Substitutions in a minibinder against a STAS/SEC14 domain-containing protein

The target is a STAS/SEC14 domain-containing protein from Pseudomonadota.

Target sequence: MSATFSIDTEPELDLVRITMAGLFTSEDIKAFYEARDAAHARLTCRRNWHLTINDLRGMKIQPQESVVRFQQMLGAPEYRSRRLAFVIGRTLARSQLQRALSERGPDTRCFDSVAEAEAWLFQGAIMGSLRAAG

Starting binder sequence: NRREREDDDEDEEELLEALRALENGGLDEMIPILRRIIRILRRIIKRRKGSGKAVRNLRRLLNELKRLLRELIREQRRRMRRRRRRRR

Backbone model:
């Protein structure tokens, strides 16, 4: 099964939307890196102020070398989100992801649905906008 | 105006309470909490004068919360339909 992904930016919401599916080779991961760079270039907020939702419901269990590469990508400080939400079902893949995320702290969470993930992401956005308006 | 500040402070406290509740709730709890957040945010926006960037940002977020509420209701309905199928 080949890898697919999409990365979209909604600058008005400071939001990056990612969908990933399938099994990623090194070449797929390189293409994903390039698309992430392009998507982040469309953001208009200050560095690290953006929100990210990553829908992984279509992902297969990845080989460990690919997990390491994705962890390195998540660890890059210039791409770190204010909040990062993953959408992934309660499967072994979710357990693999949660273990890989154990060091990221409370700004990263997993959810069963896009709607639940967005509720959590926008909770932080409302608080920030309220402070700025007040 | 002291009364306007007191109303704003009360609405902000209520909003913060609802936001904390939203963070910890499951899908079924999120829907009524989000309705409450939308109502509070409407009052805050209506009370504030002008069209500054901060007020425009709040209006934009209000619109997204309304869309999000619709999506949460759709997801709740999908989960109910799945439960009905599995009872067969």
């Amino acid at each position: 099964m080949s890898a697919t992904f999409s990365i979209d930016t909604e600058p008005e919401l400071d939001l990056v939307r990612i969908t990933m599916a399938g099994l990623f080779t090194s070449e797929d991961i390189k293409a994903f890196y390039e698309a992430r760079d392009a998507a982040h270039a469309r953001l208009t907020c200050r560095r690290n102020w953006h929100l990210t939702i990553n829908d992984l419901r279509g992902m297969k269990i990845q080989p460990q070398e690919s997990v390491v590469r994705f962890q390195q990508m998540l660890g890059a400080p210039e791409y770190r989100s204010r909040r990062l939400a993953f959408v992934i079902g309660r499967t072994l893949a979710r357990s693999q992801l949660q273990r890989a995320l154990s060091e990221r702290g409370p700004d990263t969470r997993c959810f069963d649905s896009v709607a639940e993930a967005e509720a959590w992401l926008f909770q932080g956005a409302i608080m920030g906008s309220l402070r700025a308006a007040g | 105006n002291r009364r306007e500040r007191e109303d704003d402070d009360e609405d902000e406290e209520e909003l913060l309470e609802a936001l904390r509740a939203l963070e910890n709730g499951g899908l079924d709890e999120m829907i009524p909490i989000l309705r409450r957040i939308i109502r509070i945010l409407r009052r805050i926006i209506k009370r504030r004068k002008g069209s500054g960037k901060a007020v425009r940002n709040l209006r934009r977020l209000l619109n997204e919360l309304k869309r999000l509420l619709r999506e949460l209701i759709r997801e709740q309905r999908r989960r109910m339909r799945r439960r009905r199928r599995r009872r067969r």

All structures and binding effects described here are inferred by computation, and none has been measured.

The first variant changes Leu68 to Val in the binder's third helix, where the leucine lies against the target's Ala115, Glu118 and Ala119. Predicted affinity increases greatly. The valine stays with Glu118 and Ala119 and adds Phe122. A shorter side chain probably suits this shallow patch, letting the helix settle nearer the target's aromatic ring. The variant becomes the running best.

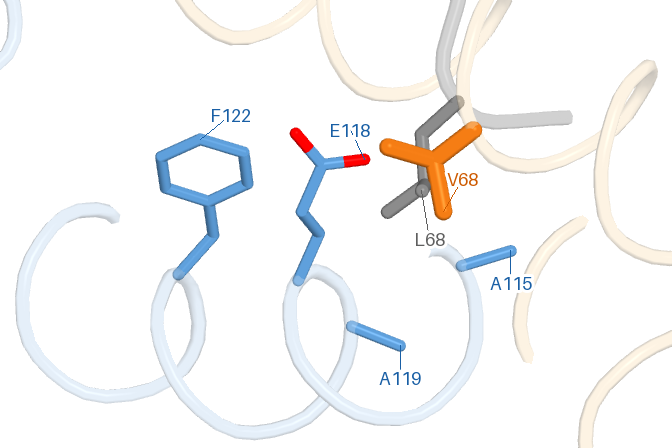
Leu68 to Val beside Ala115, Glu118, Ala119 and Phe122, with the old side chain gray, the new one orange and target residues blue. In every panel, a dashed line is a polar contact in that particular model; only those that persist from model to model count as bonds in the text.

In the binder's second helix, Leu41 to Gln is paired with Arg48 to Phe. Leu41 has no consistent target contact, while Arg48 grazes the target's Leu130, Ala133 and Gly134. The predicted effect is strongly negative, and both are dropped. Phe48 rests on Ala133, and Gln41 stays clear of the target. These contacts do not explain the loss, though a polar residue at 41 might weaken the binder's own core.

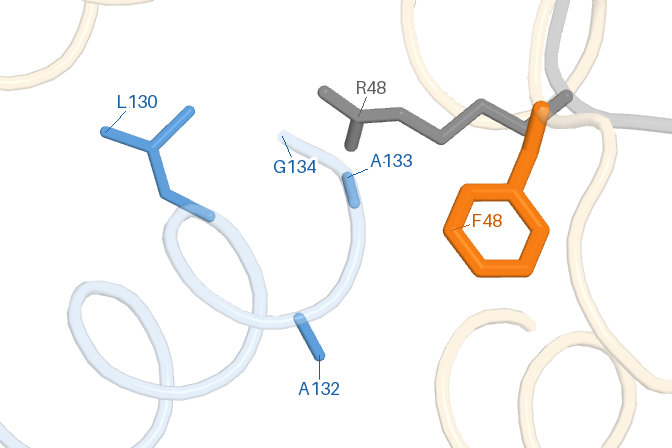
Arg48 to Phe near the target's Leu130, Ala133 and Gly134.

Leu61 to Phe and Asn63 to Val come together in the binder's third helix. Leu61 touches the target's Ala125 and Ile126, and Asn63 makes no lasting contact. The pair is expected to help. Phe61 retains the leucine's partners and reaches the target's Phe122, although binder Leu58 loses Ser129 and Leu130. Val63 remains off the interface, so aromatic packing at 61 is the likelier explanation, but this variant cannot separate the two. Both enter the running best.

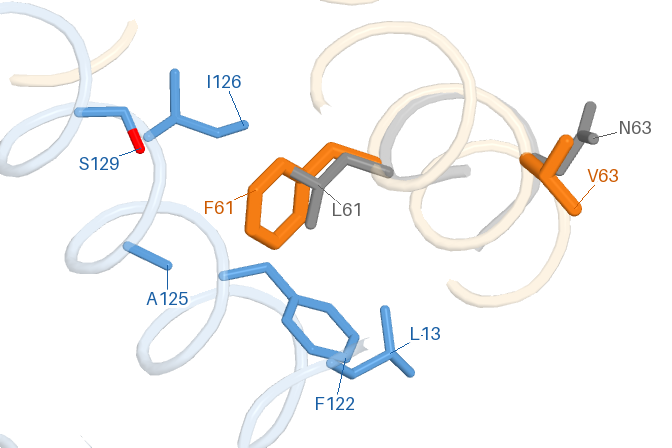
Leu61 to Phe and Asn63 to Val, with the target's Leu13, Phe122, Ala125 and Ile126.

The next variant combines Glu23 to Trp in the binder's first helix with Leu27 to His in its second. Glu23 forms salt bridges with the target's Arg83 and Arg109, hydrogen bonds to Arg109 through its backbone and touches Gln123. Leu27 leans on the target's Glu116. Predicted affinity decreases sharply. Trp23 keeps the backbone bond and lies against Arg83 and Trp120, while His27 hydrogen bonds to Glu116. The salt bridges at 23 are gone, as is the one from binder Arg79 to Glu116, and the new contacts apparently cannot replace that charge pairing. Neither substitution is kept.

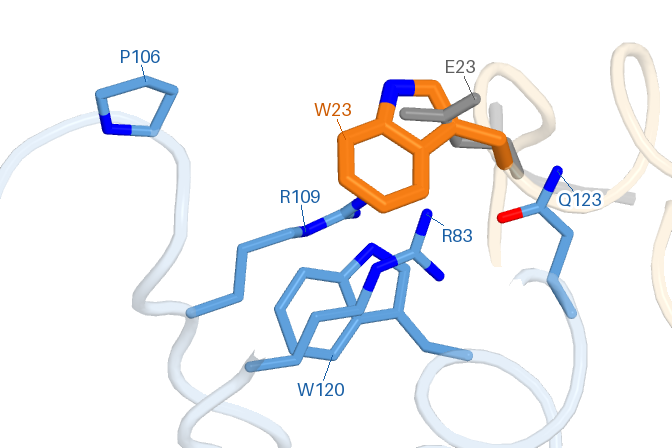
Glu23 to Trp among the target's Arg83, Arg109, Trp120 and Gln123.

Leu72 to Tyr alters a residue of the binder's third helix that sits against the target's Ala115 and Glu116. This is expected to hurt considerably, and the leucine stays. The model cannot place the variant on the target with confidence, so no new contacts can be described. A long, rigid ring may be too much for the space the leucine occupies.

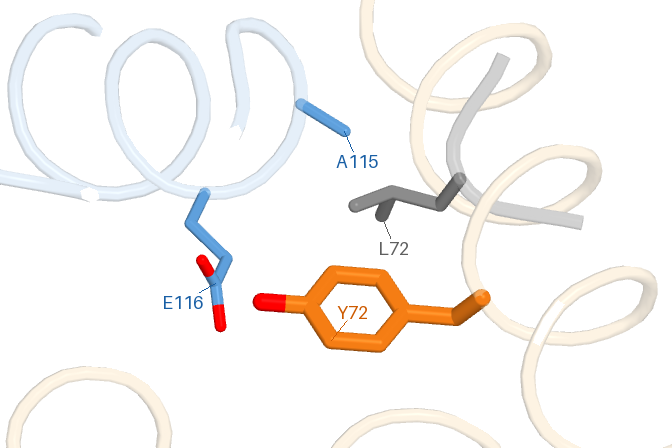
Leu72 to Tyr with the target's Ala115 and Glu116.

Two binder arginines change together, Arg20 to Phe and Arg79 to Trp. Arg20, in the first helix, only brushes the target's Gln123 and Met127, whereas Arg79, in the third, has a salt bridge with Glu116. The predicted effect is large and negative. Phe20 merely skims Gln123, Trp79 finds no stable partner, and binder Glu75 leaves Ser113. Giving up a charge pair for rings that bury little against the target is a plausible cause. Both arginines are retained.

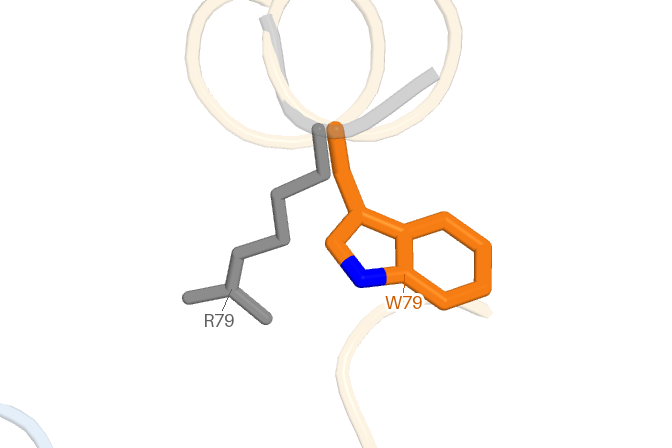
Arg79 to Trp, with the old binder laid onto the new pose and no target residue near enough to draw.

Glu64 to Tyr is tested alone in the binder's third helix, where the glutamate lies along the target's Leu13 and Phe122. Predicted affinity decreases steeply. The tyrosine keeps those contacts and hydrogen bonds to the target's Glu118, but binder Arg67 loses its salt bridge to that same residue. The tyrosine may therefore displace a better partner for Glu118. The running best keeps Glu64.

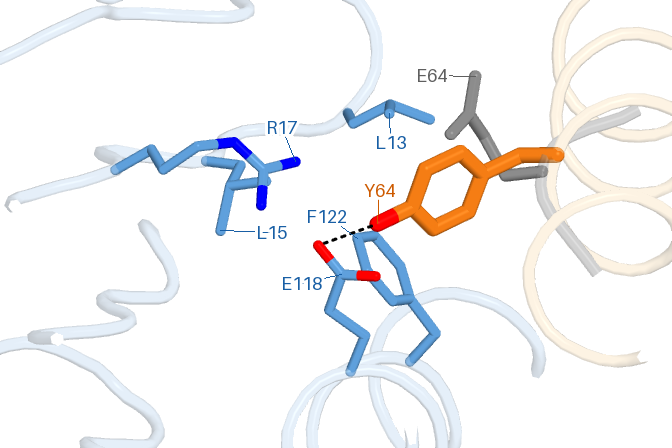
Glu64 to Tyr near the target's Leu13, Arg17, Glu118 and Phe122.

Another variant returns to the binder residue touching the target's Ala115 and Glu116, changing Leu72 to Trp. The predicted effect is heavily negative, and it is set aside. The tryptophan contacts Ala115, Glu118 and Ala119 and hydrogen bonds to Glu118. Farther away, binder Leu19 loses its backbone bond to Gln123, and binder Leu22 parts from that residue too. Together with the tyrosine result, this suggests that a bulky ring at 72 disturbs how the whole binder sits.

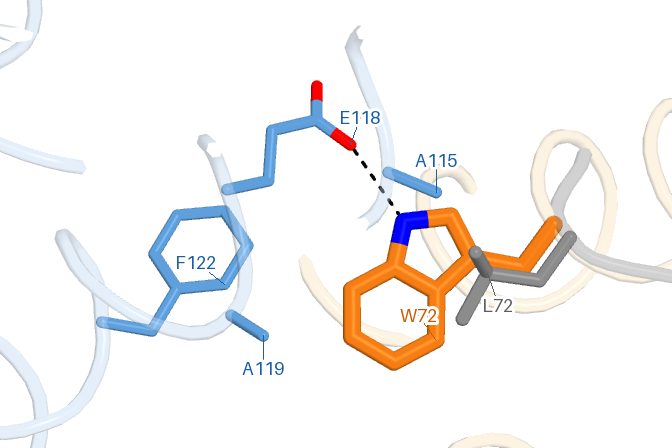
Leu72 to Trp, with the old binder laid onto the new pose, beside the target's Ala115, Glu118, Ala119 and Phe122.

Leu19 to Val is combined with Glu64 to Leu. In the binder's first helix, Leu19 covers the target's Gln123, Ile126 and Met127 and has a backbone hydrogen bond to Gln123; Glu64 touches the target's Leu13 and Phe122. Predicted affinity decreases. Val19 keeps the bond but falls short of Met127, while Leu64 has the same neighbors as the glutamate. Thinner packing at 19 or the missing charge at 64 could be responsible. Neither is carried forward.

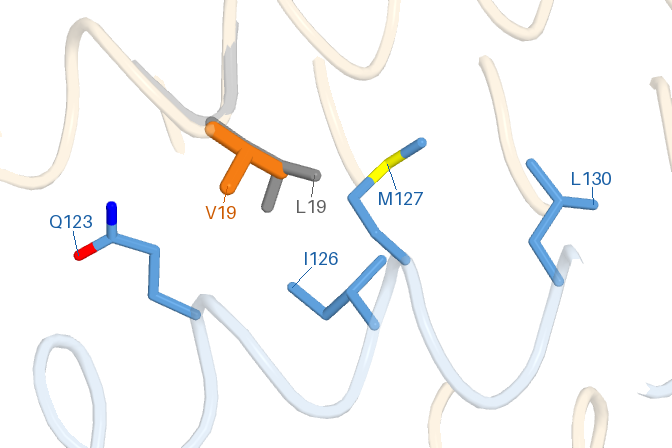
Leu19 to Val beside the target's Gln123, Ile126, Met127 and Leu130.

The following variant makes Met30 to Leu in the binder's second helix and Val68 to His in its third. Met30 touches the target's Glu116, and Val68 nestles against Glu118, Ala119 and Phe122. The combination is expected to hurt severely and is discarded. No reliable bound arrangement emerges. A larger, polar histidine would plausibly fit poorly where shortening leucine to valine is favored, though the change at 30 may contribute.

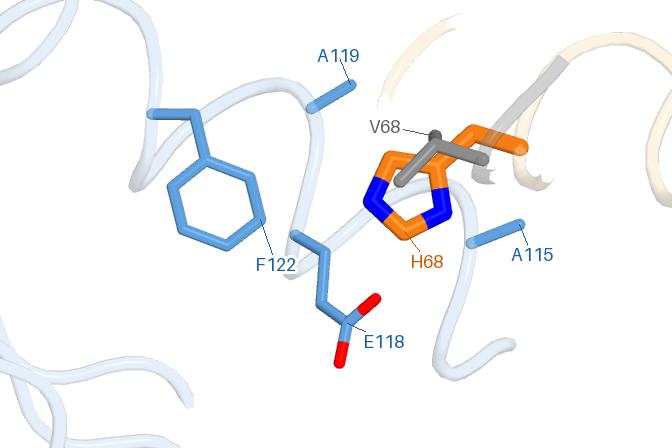
Val68 to His with the target's Ala115, Glu118, Ala119 and Phe122.

Leu19 to Tyr and Glu23 to Tyr both fall in the binder's first helix. The leucine spans the target's Gln123, Ile126 and Met127, and the glutamate pairs with Arg83 and Arg109. There is a large decrease in predicted affinity. The binder shifts on the target, leaving Tyr19 with only Gln123, while Tyr23 lies against Arg109 and Trp120 and keeps its backbone bond. As with tryptophan at 23, the salt bridges vanish, and here hydrophobic contact at 19 is lost too. Either could account for the result, and the running best stands.

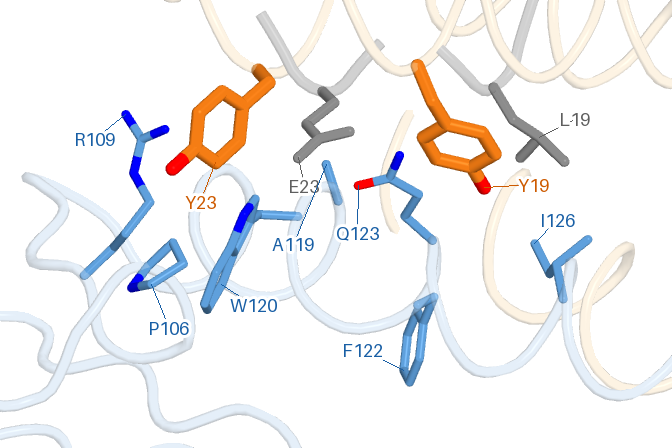
Leu19 to Tyr and Glu23 to Tyr near the target's Arg109, Trp120, Gln123 and Ile126.

Leu16 to Lys, in the binder's first helix, accompanies Leu65 to Phe in its third. Leu16 touches the target's Met127 and Leu130, and Leu65 touches Phe122 and Ile126. The predicted effect is positive. Lys16 keeps only Leu130, while Phe65 has the same partners as the leucine. The ring may fill this hydrophobic space more completely, and lysine may suit a partly exposed edge, but neither is tested alone. This variant becomes the running best.

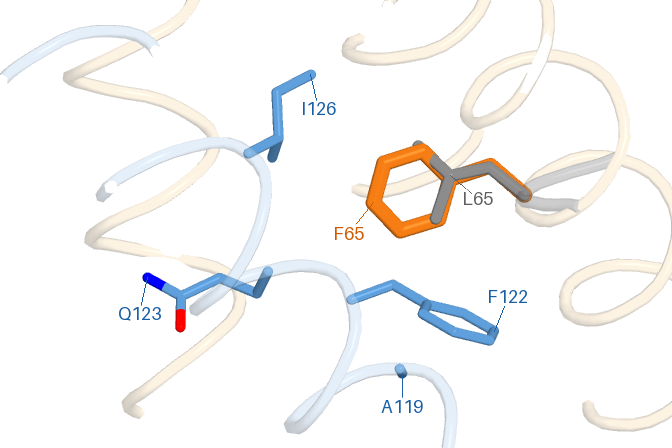
Leu65 to Phe beside the target's Ala119, Phe122, Gln123 and Ile126.

Phe61 to Ile is made by itself, at a binder position now contacting the target's Leu13, Phe122, Ala125 and Ile126. Predicted affinity decreases substantially. Isoleucine holds Ala125 and Ile126 but reaches neither Leu13 nor Phe122, and binder Glu12 and Lys16 come away from Leu130. Hydrophobicity alone seems insufficient here, with the breadth of the ring probably needed to span the patch. Phe61 stays.

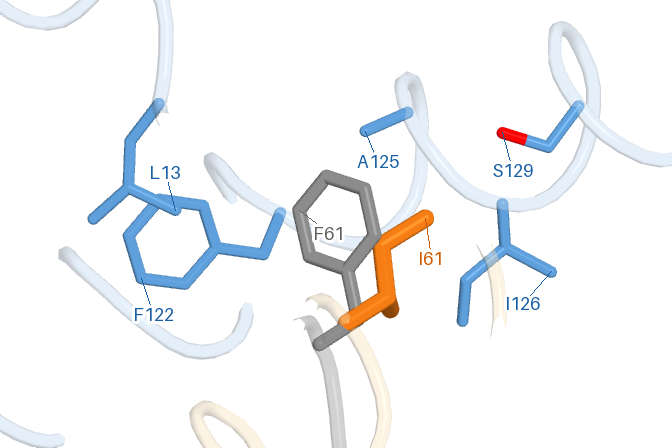
Phe61 to Ile among the target's Leu13, Phe122, Ala125 and Ile126.

Glu4 to Asp changes a residue near the start of the binder's first helix that has no persistent target contact. The predicted effect is essentially neutral. Aspartate also stays off the target, as is reasonable for a charge-preserving substitution outside the interface. The running best keeps Glu4.

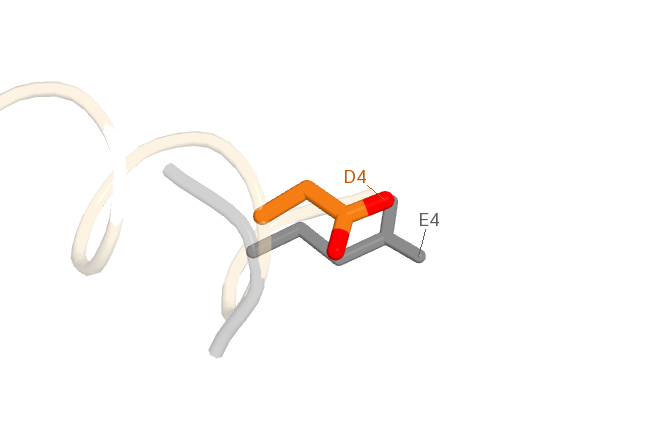
Glu4 to Asp, with no target residue close enough to be shown.

Leu19 to Phe is paired with Phe61 to Leu. Binder Leu19 rests on the target's Gln123, Ile126 and Met127, and binder Phe61 on Leu13, Phe122, Ala125 and Ile126. These substitutions are expected to hurt a great deal, and both are dropped. Phe19 keeps the side-chain contacts but lacks the backbone bond to Gln123, Leu61 misses Phe122, and binder Glu12, Leu15 and Lys16 all lose Leu130. The result agrees with a need for the ring at 61, although extra bulk at 19 may share the blame.

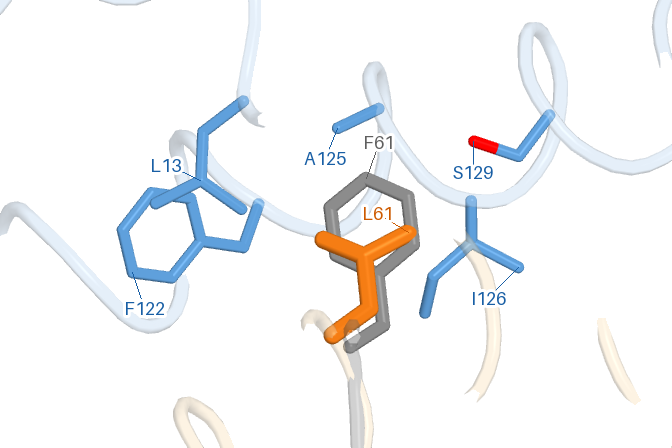
Phe61 to Leu with the target's Leu13, Phe122, Ala125 and Ile126.

A further variant joins Leu19 to Arg with Glu75 to Asp. Binder Leu19 meets the target's Gln123, Ile126 and Met127, while Glu75, in the binder's third helix, touches the target's Ser113. The predicted effect is negative. Arg19 preserves the packing and hydrogen bonds to both the side chain and backbone of Gln123, whereas the shorter Asp75 makes only glancing contact with Ser113 and Ala115. The cost of placing a charge among hydrophobic residues, or the reduced reach at 75, may outweigh the new bonds. The running best is unchanged.

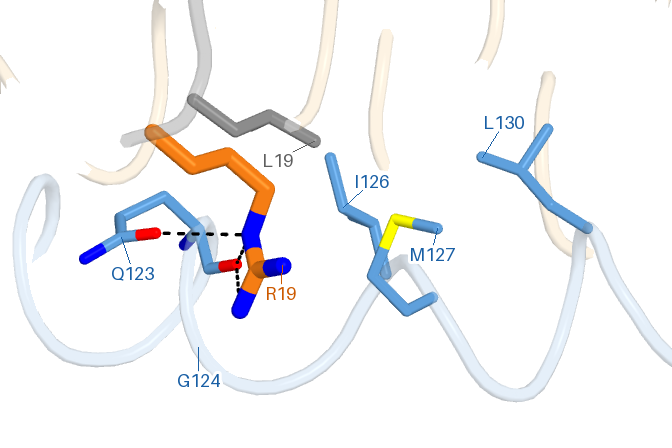
Leu19 to Arg near the target's Gln123, Ile126, Met127 and Leu130.

Glu64 to Val and Arg67 to Tyr sit a turn apart in the binder's third helix. Glu64 touches the target's Leu13 and Phe122, and Arg67 forms a salt bridge with Glu118 while lying near the like-charged Arg17. Predicted affinity decreases. Val64 keeps the glutamate's contacts, but Tyr67 hardly reaches Glu118, and binder Phe61 and Val68 both lose Phe122. Any relief of repulsion from Arg17 apparently fails to offset the lost bridge and looser packing. Neither substitution is adopted.

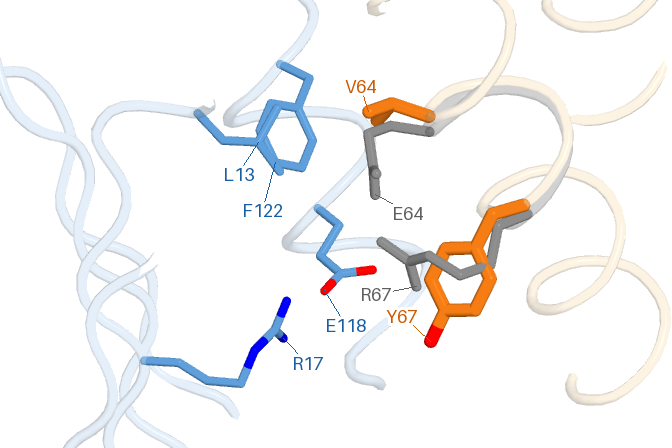
Glu64 to Val and Arg67 to Tyr beside the target's Leu13, Arg17, Glu118 and Phe122.

The best design overall carries Leu16 to Lys, Leu61 to Phe, Asn63 to Val, Leu65 to Phe and Leu68 to Val. Its predicted affinity is much higher than that of the starting binder, and its interface is modelled with confidence.

Final binder sequence: NRREREDDDEDEEELKEALRALENGGLDEMIPILRRIIRILRRIIKRRKGSGKAVRNLRRFLVEFKRVLRELIREQRRRMRRRRRRRR

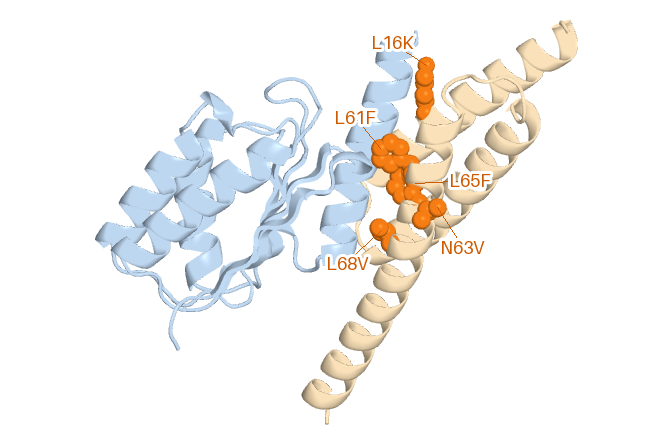
The whole final complex, with the target pale blue, the binder pale orange and side chains that differ from the start as orange spheres.

The predictions favor a binder that covers the target's helical face from Ala115 to Leu130 with hydrophobic side chains of well-matched size. Around the target's Phe122, they favor phenylalanine at binder position 61 and a small valine at 68, each supported by a single substitution, along with phenylalanine at 65, supported only as part of a pair. Leucine is the preferred residue among those tried at binder 72, against Ala115 and Glu116. It also remains the choice at 19, against Gln123, Ile126 and Met127, although every alternative there comes with a second change.

Around this center, the predictions favor keeping the charge pairs: binder Glu23 with the target's Arg83 and Arg109, binder Arg67 with Glu118, and binder Arg79 with Glu116. They also favor leaving binder Glu64 in place. They disfavor large rings at binder 64 and 72, smaller aliphatic residues at 61, and variants that trade a salt bridge for an aromatic side chain, even when a new hydrogen bond appears.